Q: What chemical problem does this site on the GIY-YIG domain-containing protein from Flavobacteriales pose?

A: It combines a strand edge, which offers backbone hydrogen bonds, with hydrophobic helix surfaces bordered by charged residues. An 88-residue minibinder has to accommodate all three. None of these binders has been made or assayed; structures and outcomes alike are predictions.

Q: The target is: MKIKSSIKEDLEGSFVYLIFSRELLYIGETQKITFSRWIQHFYYKGTFYKKIENKGLKISEYLNDLNLISVELTEVRNDYSENRWKVITQAVEHAIHEELSCYRTNLMKNYYEKYYPYTDSFEIISDTSRTCPKSIPNKDWDYARNYASKILIEIYNYL

The starting binder is: MTEEEKEENAEKVLAKLTDKNKNISFPTKFNEEGLKAIENQLIGLQYLEENPEKFGVSKSDVDKISKRRKELKKFYDVMKKALEAASQ

A model of the two together, with the target as the first chain:
């Protein structure tokens, strides 16, 4: 038997990630290890920082209890060829936004009960208007929505 | 930090890197406690890189560990600067 690497290849992968503090939730995707993407969010006033400022909020009030969660979508890279990894990851990201917006899922319930006892809802400050796939088969949307639901259950149970 | 503590950090990090059944990887709070946790991960990654045979780490896996450590160090430095700026 040939010795195989036991370590995940994790500098590149298909990921969704959550950045959250208090009532605010940002959801994104990346094809690189999420450390690289998180650097962009917090270096030179990245996207998360700008979203808070644009709402007229003080970043200092949100940094004190900021949380970063990364989720690797390993099934995407097993089930699809390389040229589809990005678009399917974006479909999963969009499906997560749909589920949280349309179904009023209380993803953060356990987190709020522990840390913010008078907060029972979140505001999604990310969107997928620029990244949502425009033209993929319904079969791929069914895949993405099913996967998004599984990931949300796992995140809910982790929190 | 003692060699025993470095070895313990390396064992913890290796366990995380080899767990194929977990989708959630390296969750972090953006505070001083989270910064210390990342620092401990960096120490563990470096110890794995310097002592691969002790942990059964192949030569090709050393490359993966080294690249991960370098990228995590960049994030550590950005996080540290952001936390220092917020405290002023």
């Amino acid at each position: 038997m040939k010795i195989k690497s036991s370590i995940k290849e994790d500098l590149e992968g298909s990921f969704v990630y959550l950045i959250f503090s208090r009532e605010l939730l940002y959801i994104g995707e990346t094809q690189k290890i999420t450390f690289s993407r998180w650097i962009q969010h917090f270096y030179y006033k990245g996207t998360f920082y700008k979203k808070i400022e644009n709402k007229g909020l003080k970043i200092s009030e949100y940094l004190n209890d900021l949380n970063l969660i990364s989720v690797e979508l390993t099934e995407v890279r097993n089930d699809y060829s390389e040229n589809r990894w990005k678009v399917i990851t974006q479909a999963v990201e969009h499906a997560i936004h749909e589920e949280l917006s349309c179904y009023r899922t209380n993803l953060m319930k356990n987190y709020y009960e522990k840390y913010y006892p008078y907060t029972d809802s979140f505001e999604i400050i990310s969107d997928t208007s620029r990244t949502c796939p425009k033209s993929i088969p319904n079969k791929d949307w069914d895949y993405a929505r099913n996967y998004a639901s599984k990931i949300l259950i796992e995140i809910y149970n982790y929190l | 930090m003692t060699e025993e503590e470095k070895e313990e950090n390396a064992e913890k990090v290796l366990a995380k890197l080899t767990d194929k059944n977990k989708n959630i990887s390296f969750p972090t709070k953006f505070n001083e406690e989270g910064l210390k946790a990342i620092e401990n991960q960096l120490i563990g990654l470096q110890y794995l890189e310097e002592n691969p045979e002790k942990f059964g780490v192949s030569k090709s896996d050393v490359d993966k560990i080294s690249k991960r450590r370098k990228e995590l160090k960049k994030f550590y430095d950005v996080m540290k600067k952001a936390l220092e700026a917020a405290s002023q």

How do they meet?

A: The binder's strand pairs with target Leu68 and Ser70, while its third helix lies across target Phe35, Ile39 and Phe42. Each design mutates the reference, meaning the best binder so far.

Q: Is N23H, L72M and F75Y together a gain or a loss for binding?

A: A predicted loss. In the binder's loop, His23 still hydrogen-bonds to target Glu72 and Glu154 but no longer packs against the latter. On the third helix, Met72 keeps target Phe35, while Tyr75 trades target Leu68 for Phe35. Thinner packing may be responsible.

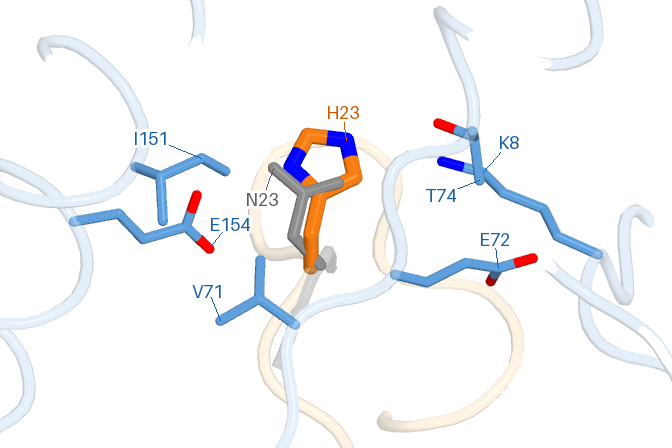
N23H near target Glu72 and Glu154, with the old side chain gray, the new one orange and target residues blue. The close-ups each come from a single predicted structure, whose polar contacts are dashed; only those that persist from model to model count as bonds in the text.

Q: What is the net effect of N23R, I24Q and F75W?

A: A large predicted loss. No reliable pose emerges, so the new contacts are unknown. Asn23 and Ile24 had engaged target Glu154, and Phe75 target Trp38, Ile39 and Leu68; added bulk or polarity may fit poorly.

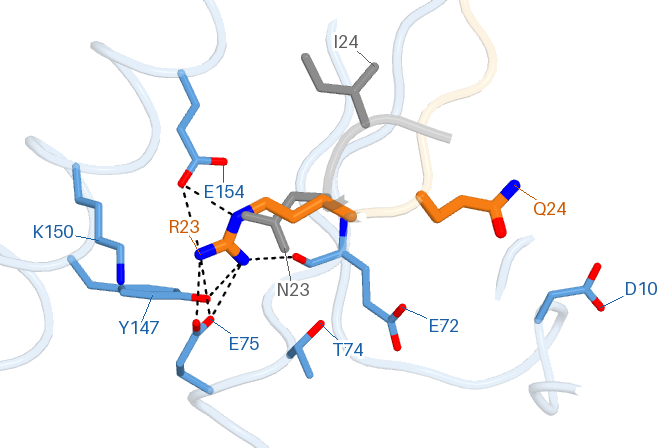
N23R and I24Q near target Glu72 and Glu154.

Q: Do K29H, K64R, E71R and V78I favour binding?

A: They strongly disfavour it in the model. The strand's His29 keeps its hydrogen bond to target Asn67, and Arg71 its bond to target Ser36. However, Arg64 loses lysine's bond to target Ser5 and only grazes Ile7, while Ile78 exchanges target Phe42 for Ile39.

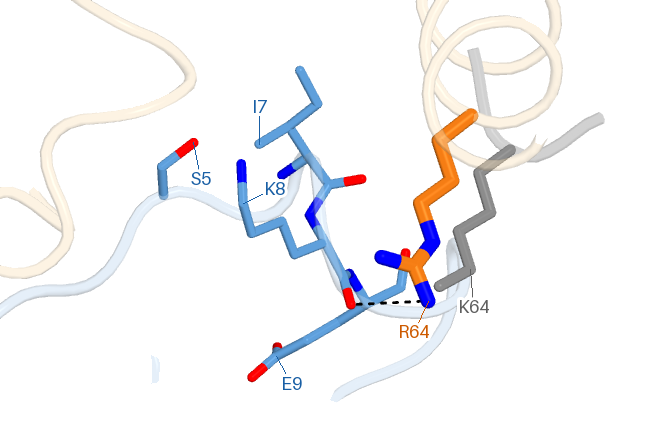
K64R near target Ser5 and Ile7.

Q: Do I24T, F30Y and L72M improve or worsen binding?

A: They are predicted to worsen it greatly. Smaller, polar Thr24 hardly reaches target Tyr158. Just past the strand, Tyr30 keeps its backbone bond but loses packing against target Phe42, Leu63 and Leu66. Met72 retains target Phe35. Lost hydrophobic contact is a plausible cause.

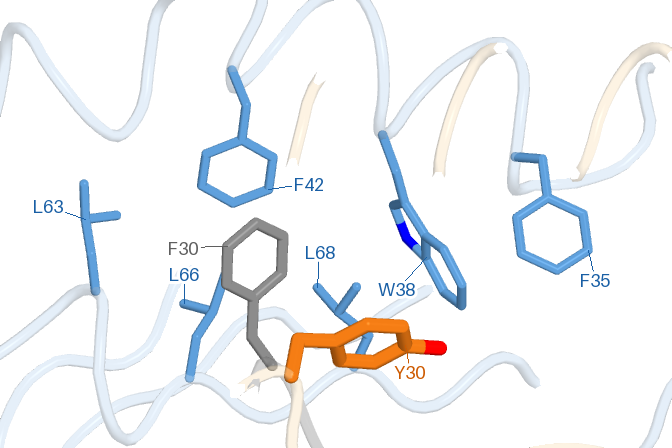
F30Y near target Phe42, Leu63 and Leu66.

Q: Gain or loss for K20E, T28V, Q46E and R68Y?

A: A predicted gain, and this becomes the reference. Arg68 on the third helix packed only against target Phe35; Tyr68 adds Ile7, Leu11 and Ile33, a hydrophobic cluster suited to a ring. Val28 preserves threonine's contacts with target Leu68, Glu20 merely brushes the target, and Glu46 makes no lasting contact. Tyr68 is the likeliest contributor, though it is not isolated.

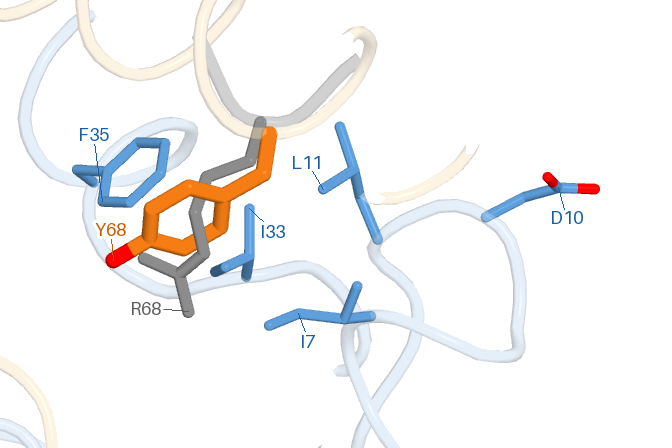
R68Y near target Ile7, Leu11, Ile33 and Phe35.

Q: What net effect follows from T18D, F30L and K67F?

A: A large computed loss. Asp18 keeps target Met1 but releases Lys2 and Ile3, and the smaller Leu30 no longer reaches target Leu68. Phe67 touches target Leu11 but cannot form lysine's salt bridge with Asp10.

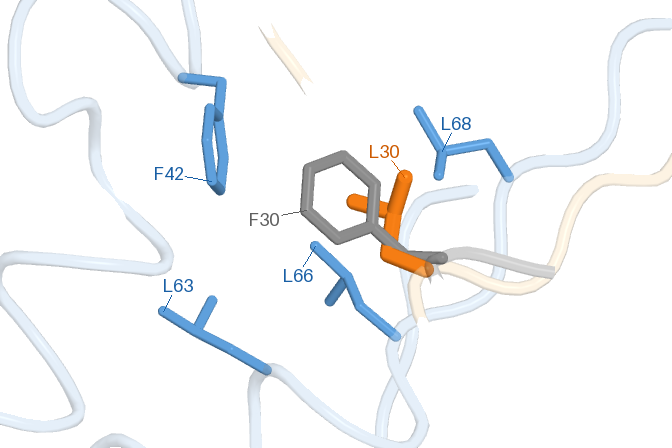
F30L near target Phe42, Leu66 and Leu68.

Q: Is binding favoured by V28F, D61W, I65Y and Y68M?

A: The prediction is strongly against them, and the pose shifts. Met68 retains only target Ile7 from the hydrophobic cluster, and Trp61 loses target Ile3. Phe28 keeps target Leu68 and Tyr65 gains packing around target Lys8, apparently without compensating.

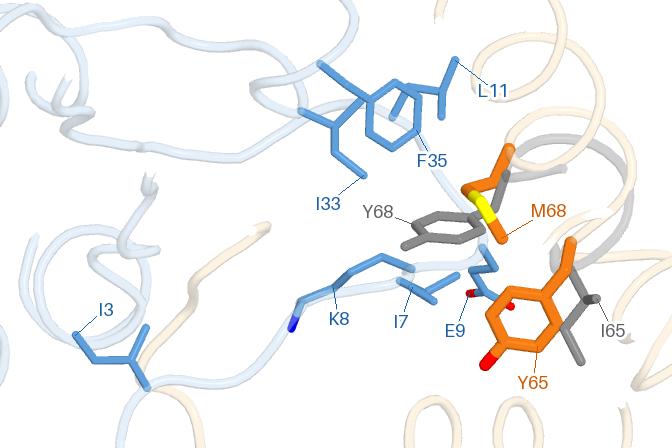
Y68M and I65Y near target Ile7, Lys8, Leu11 and Phe35.

Q: Can you tell me whether L72K, K74L and V78L improve or worsen binding?

A: They worsen it greatly, as modelled. On the third helix, Lys72 still meets target Phe35 but brings a charge to that ring, and Leu74 makes no stable contact. Leu78 trades target Phe42 and Tyr43 for Ile39. Binder Phe30 also loses Phe42, suggesting this aromatic patch is left poorly covered.

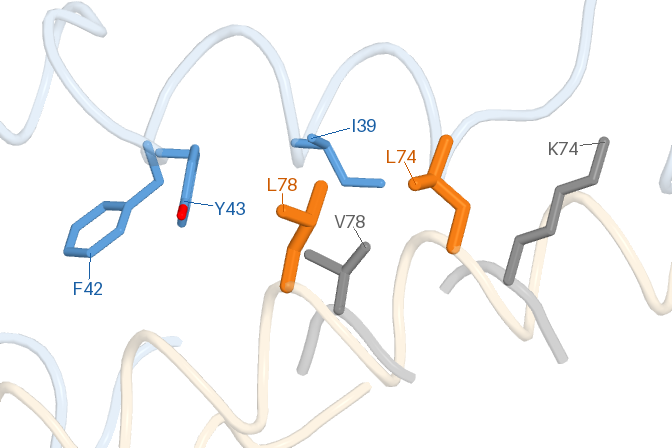
V78L and K74L near target Ile39, Phe42 and Tyr43.

Q: Would L17W, E20Q, S25H and K74W be a gain or a loss?

A: A large predicted loss. Trp17 on the first helix loses leucine's backbone bond to target Lys4, and Gln20 remains peripheral. His25 adds a hydrogen bond to target Glu9 and Trp74 packs against target Ile39, but binder Val28 and Glu71 lose contacts. The larger side chains may disturb the fit.

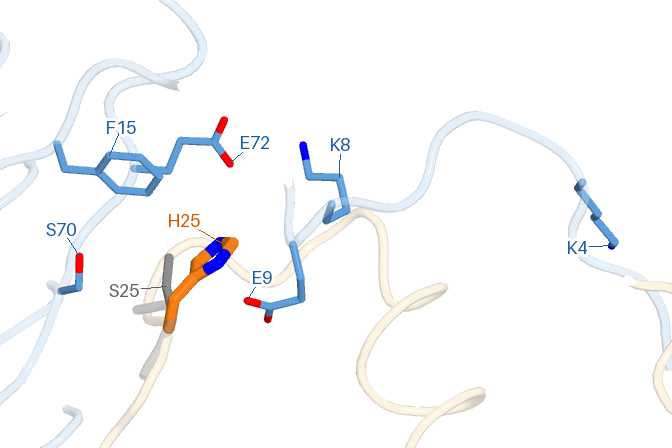
S25H near target Lys8, Glu9, Ser70 and Glu72.

Q: What is the net result of T18S, K22R and P27A?

A: A large predicted gain, giving a new reference. Ser18 touches the target's N-terminus more lightly than threonine, Arg22 newly grazes target Glu154, and Ala27 keeps target Tyr158. Nearby, binder Ile24 gains a hydrogen bond to Glu154, and Ser25 and Phe26 gain bonds to target Ser70. Removing proline's constrained ring may let the strand pair better, although no design separates the three mutations.

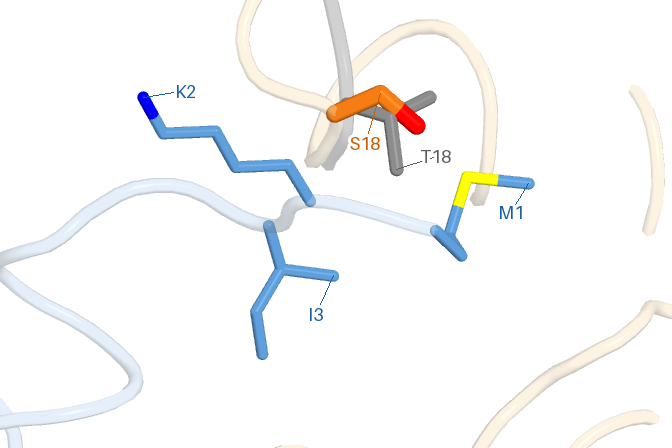
T18S near target Met1, Lys2 and Ile3.

Q: Do F26I, F55Y, K67Y and E71D favour or disfavour binding?

A: They are expected to disfavour it sharply. The strand's Ile26 keeps target Phe35 and Trp38, and loop residue Tyr55 stays marginal. Tyr67 forfeits the salt bridge to target Asp10, and the shorter Asp71 misses target Ser36. Binder Asp61 and Lys64 lose their salt bridges too, which may add to the cost.

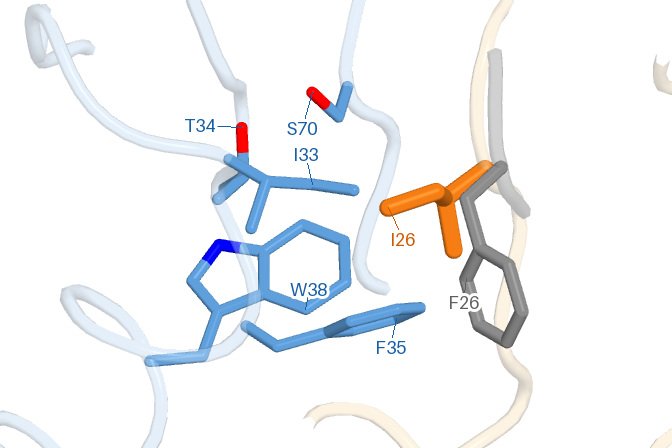
F26I near target Phe35, Trp38 and Ser70.

Q: Is binding improved or worsened by S18T, D61A and Y68R?

A: Greatly worsened in the prediction, with a shifted pose. Thr18 now skims target Ser6 and Ile7, and Ala61 cannot form the salt bridge with target Lys8. Arg68 pairs with target Glu9 but keeps only Phe35 of the hydrophobic cluster, again suggesting that a ring suits it better.

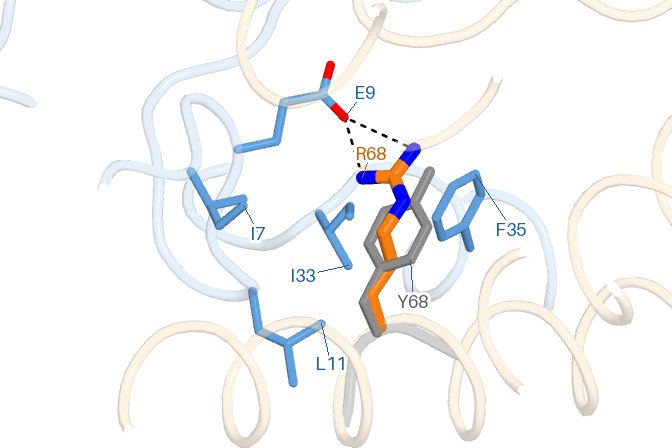
Y68R near target Ile7, Glu9, Leu11 and Phe35.

Q: Are L14V, K67S and Y68F a gain or a loss?

A: A computed loss. Val14 on the first helix still meets target Met1, and Phe68 keeps all of tyrosine's packing partners. Ser67 gives up the salt bridge with target Asp10, the most visible explanation.

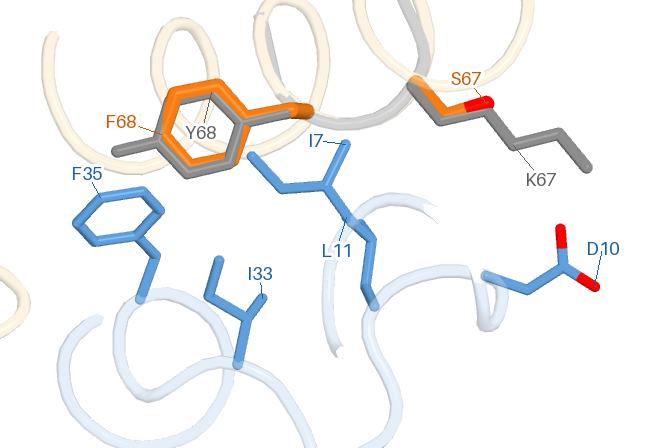
Y68F and K67S near target Asp10, Leu11 and Phe35.

Q: What net effect do L14A, F30Y and E71L have?

A: Essentially none is predicted, so the reference stays. Ala14 keeps target Met1, while Leu71 keeps target Leu11 and Phe35 but loses Ser36. Here Tyr30 preserves all of phenylalanine's contacts, so its earlier loss of packing probably depended on context.

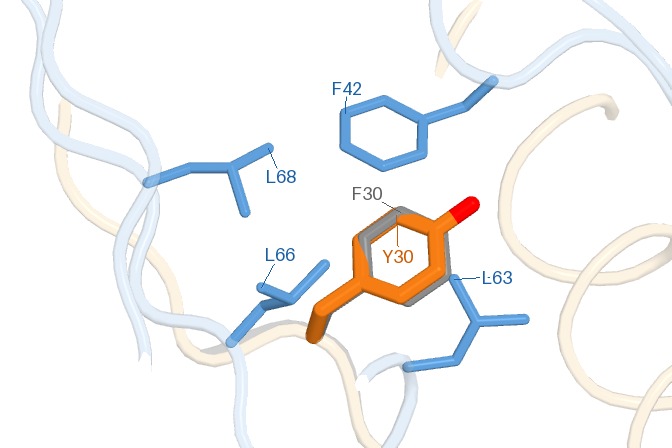
F30Y near target Phe42, Leu63, Leu66 and Leu68.

Q: Do F26H, V28H and A82K favour binding?

A: The model strongly disfavours them. Both histidines keep the strand's backbone bonds, but they bring polar rings against target Trp38, and His28 loses valine's packing with target Leu68. Lys82 on the third helix bonds to the backbone of target Phe42, while binder Val78 loses that residue. This face of the strand probably prefers nonpolar groups.

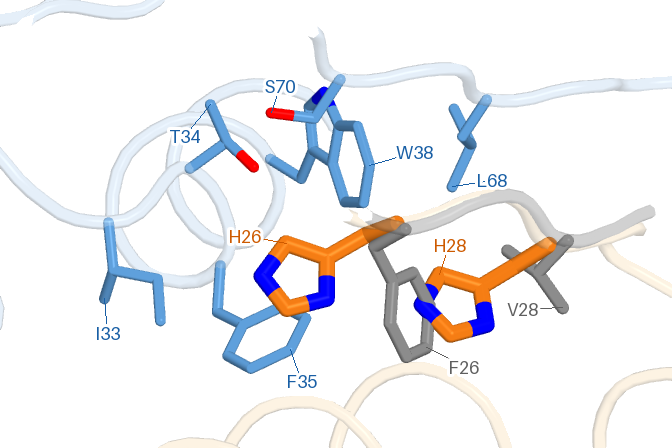
F26H and V28H near target Phe35, Trp38 and Leu68.

Q: Do D19E, F30I, D61F and F75K improve or worsen binding?

A: They worsen it severely in the prediction, leaving no trustworthy pose. Asp19 had held target Lys2, and Asp61 target Lys8. Phe30 and Phe75 both packed against target Leu68, so removing both rings and introducing a charge may undo the hydrophobic centre.

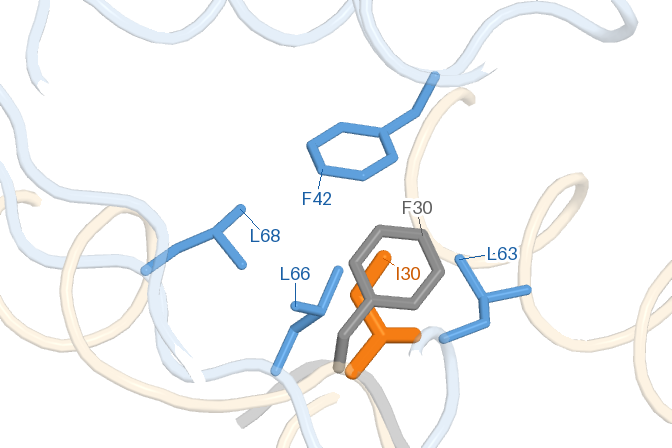
F30I, overlaid on the reference pose, near target Phe42, Leu63, Leu66 and Leu68.

Q: Gain or loss with D19S, A27K and L83F?

A: A predicted loss. Lys27 extends alanine's packing with target Tyr158 to Ile69 and Leu159, while Phe83 makes no persistent contact. Ser19 loses its hold on target Lys2, and binder Asp61 its salt bridge to target Lys8, which may outweigh the added packing.

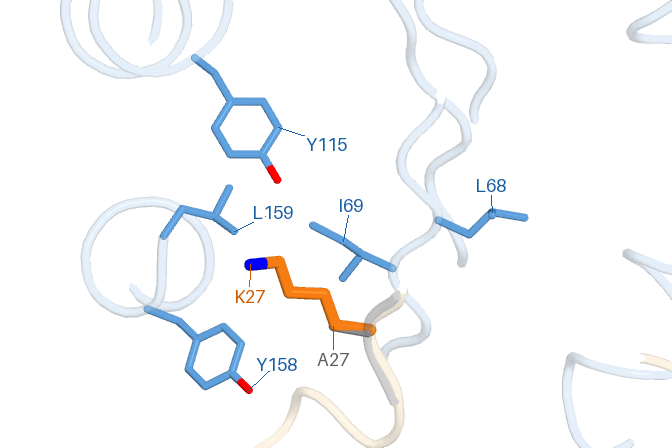
A27K near target Ile69, Tyr158 and Leu159.

Q: Which design is best overall?

A: The one carrying K20E, T28V, Q46E and R68Y plus T18S, K22R and P27A. It is predicted to bind far better than the start, with a confidently modelled interface.

Its sequence is: MTEEEKEENAEKVLAKLSDENRNISFAVKFNEEGLKAIENQLIGLEYLEENPEKFGVSKSDVDKISKYRKELKKFYDVMKKALEAASQ

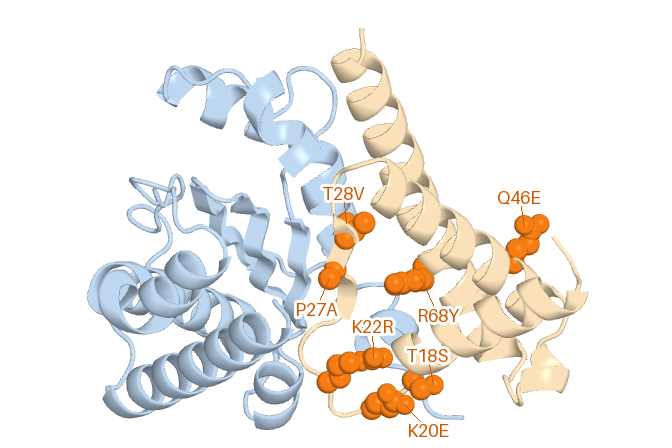
The final complex, with the target pale blue, the binder pale orange and side chains that differ from the start as orange spheres.

Q: What does this target want from a binder?

A: The predictions favour a well-paired strand with backbone bonds to target Leu66, Leu68 and Ser70, and with alanine rather than proline at binder position 27. Before it, binder Asn23 and Ile24 hold target Glu154 and Tyr158.

They favour nonpolar side chains at binder positions 26, 28 and 72, a compact valine at 78 against target Phe42 and Tyr43, and aromatic rings at 30, 68 and 75 over the hydrophobic patches. At the rim, binder Asp61 pairs with target Lys8, and binder Lys64 and Lys67 with target Asp10. Positions 14 and 71 appear more tolerant.

They argue against polar groups on the strand's packing face, removing those rings, and trading salt bridges for bulk. Because the mutations come in groups, each of these preferences remains an inference.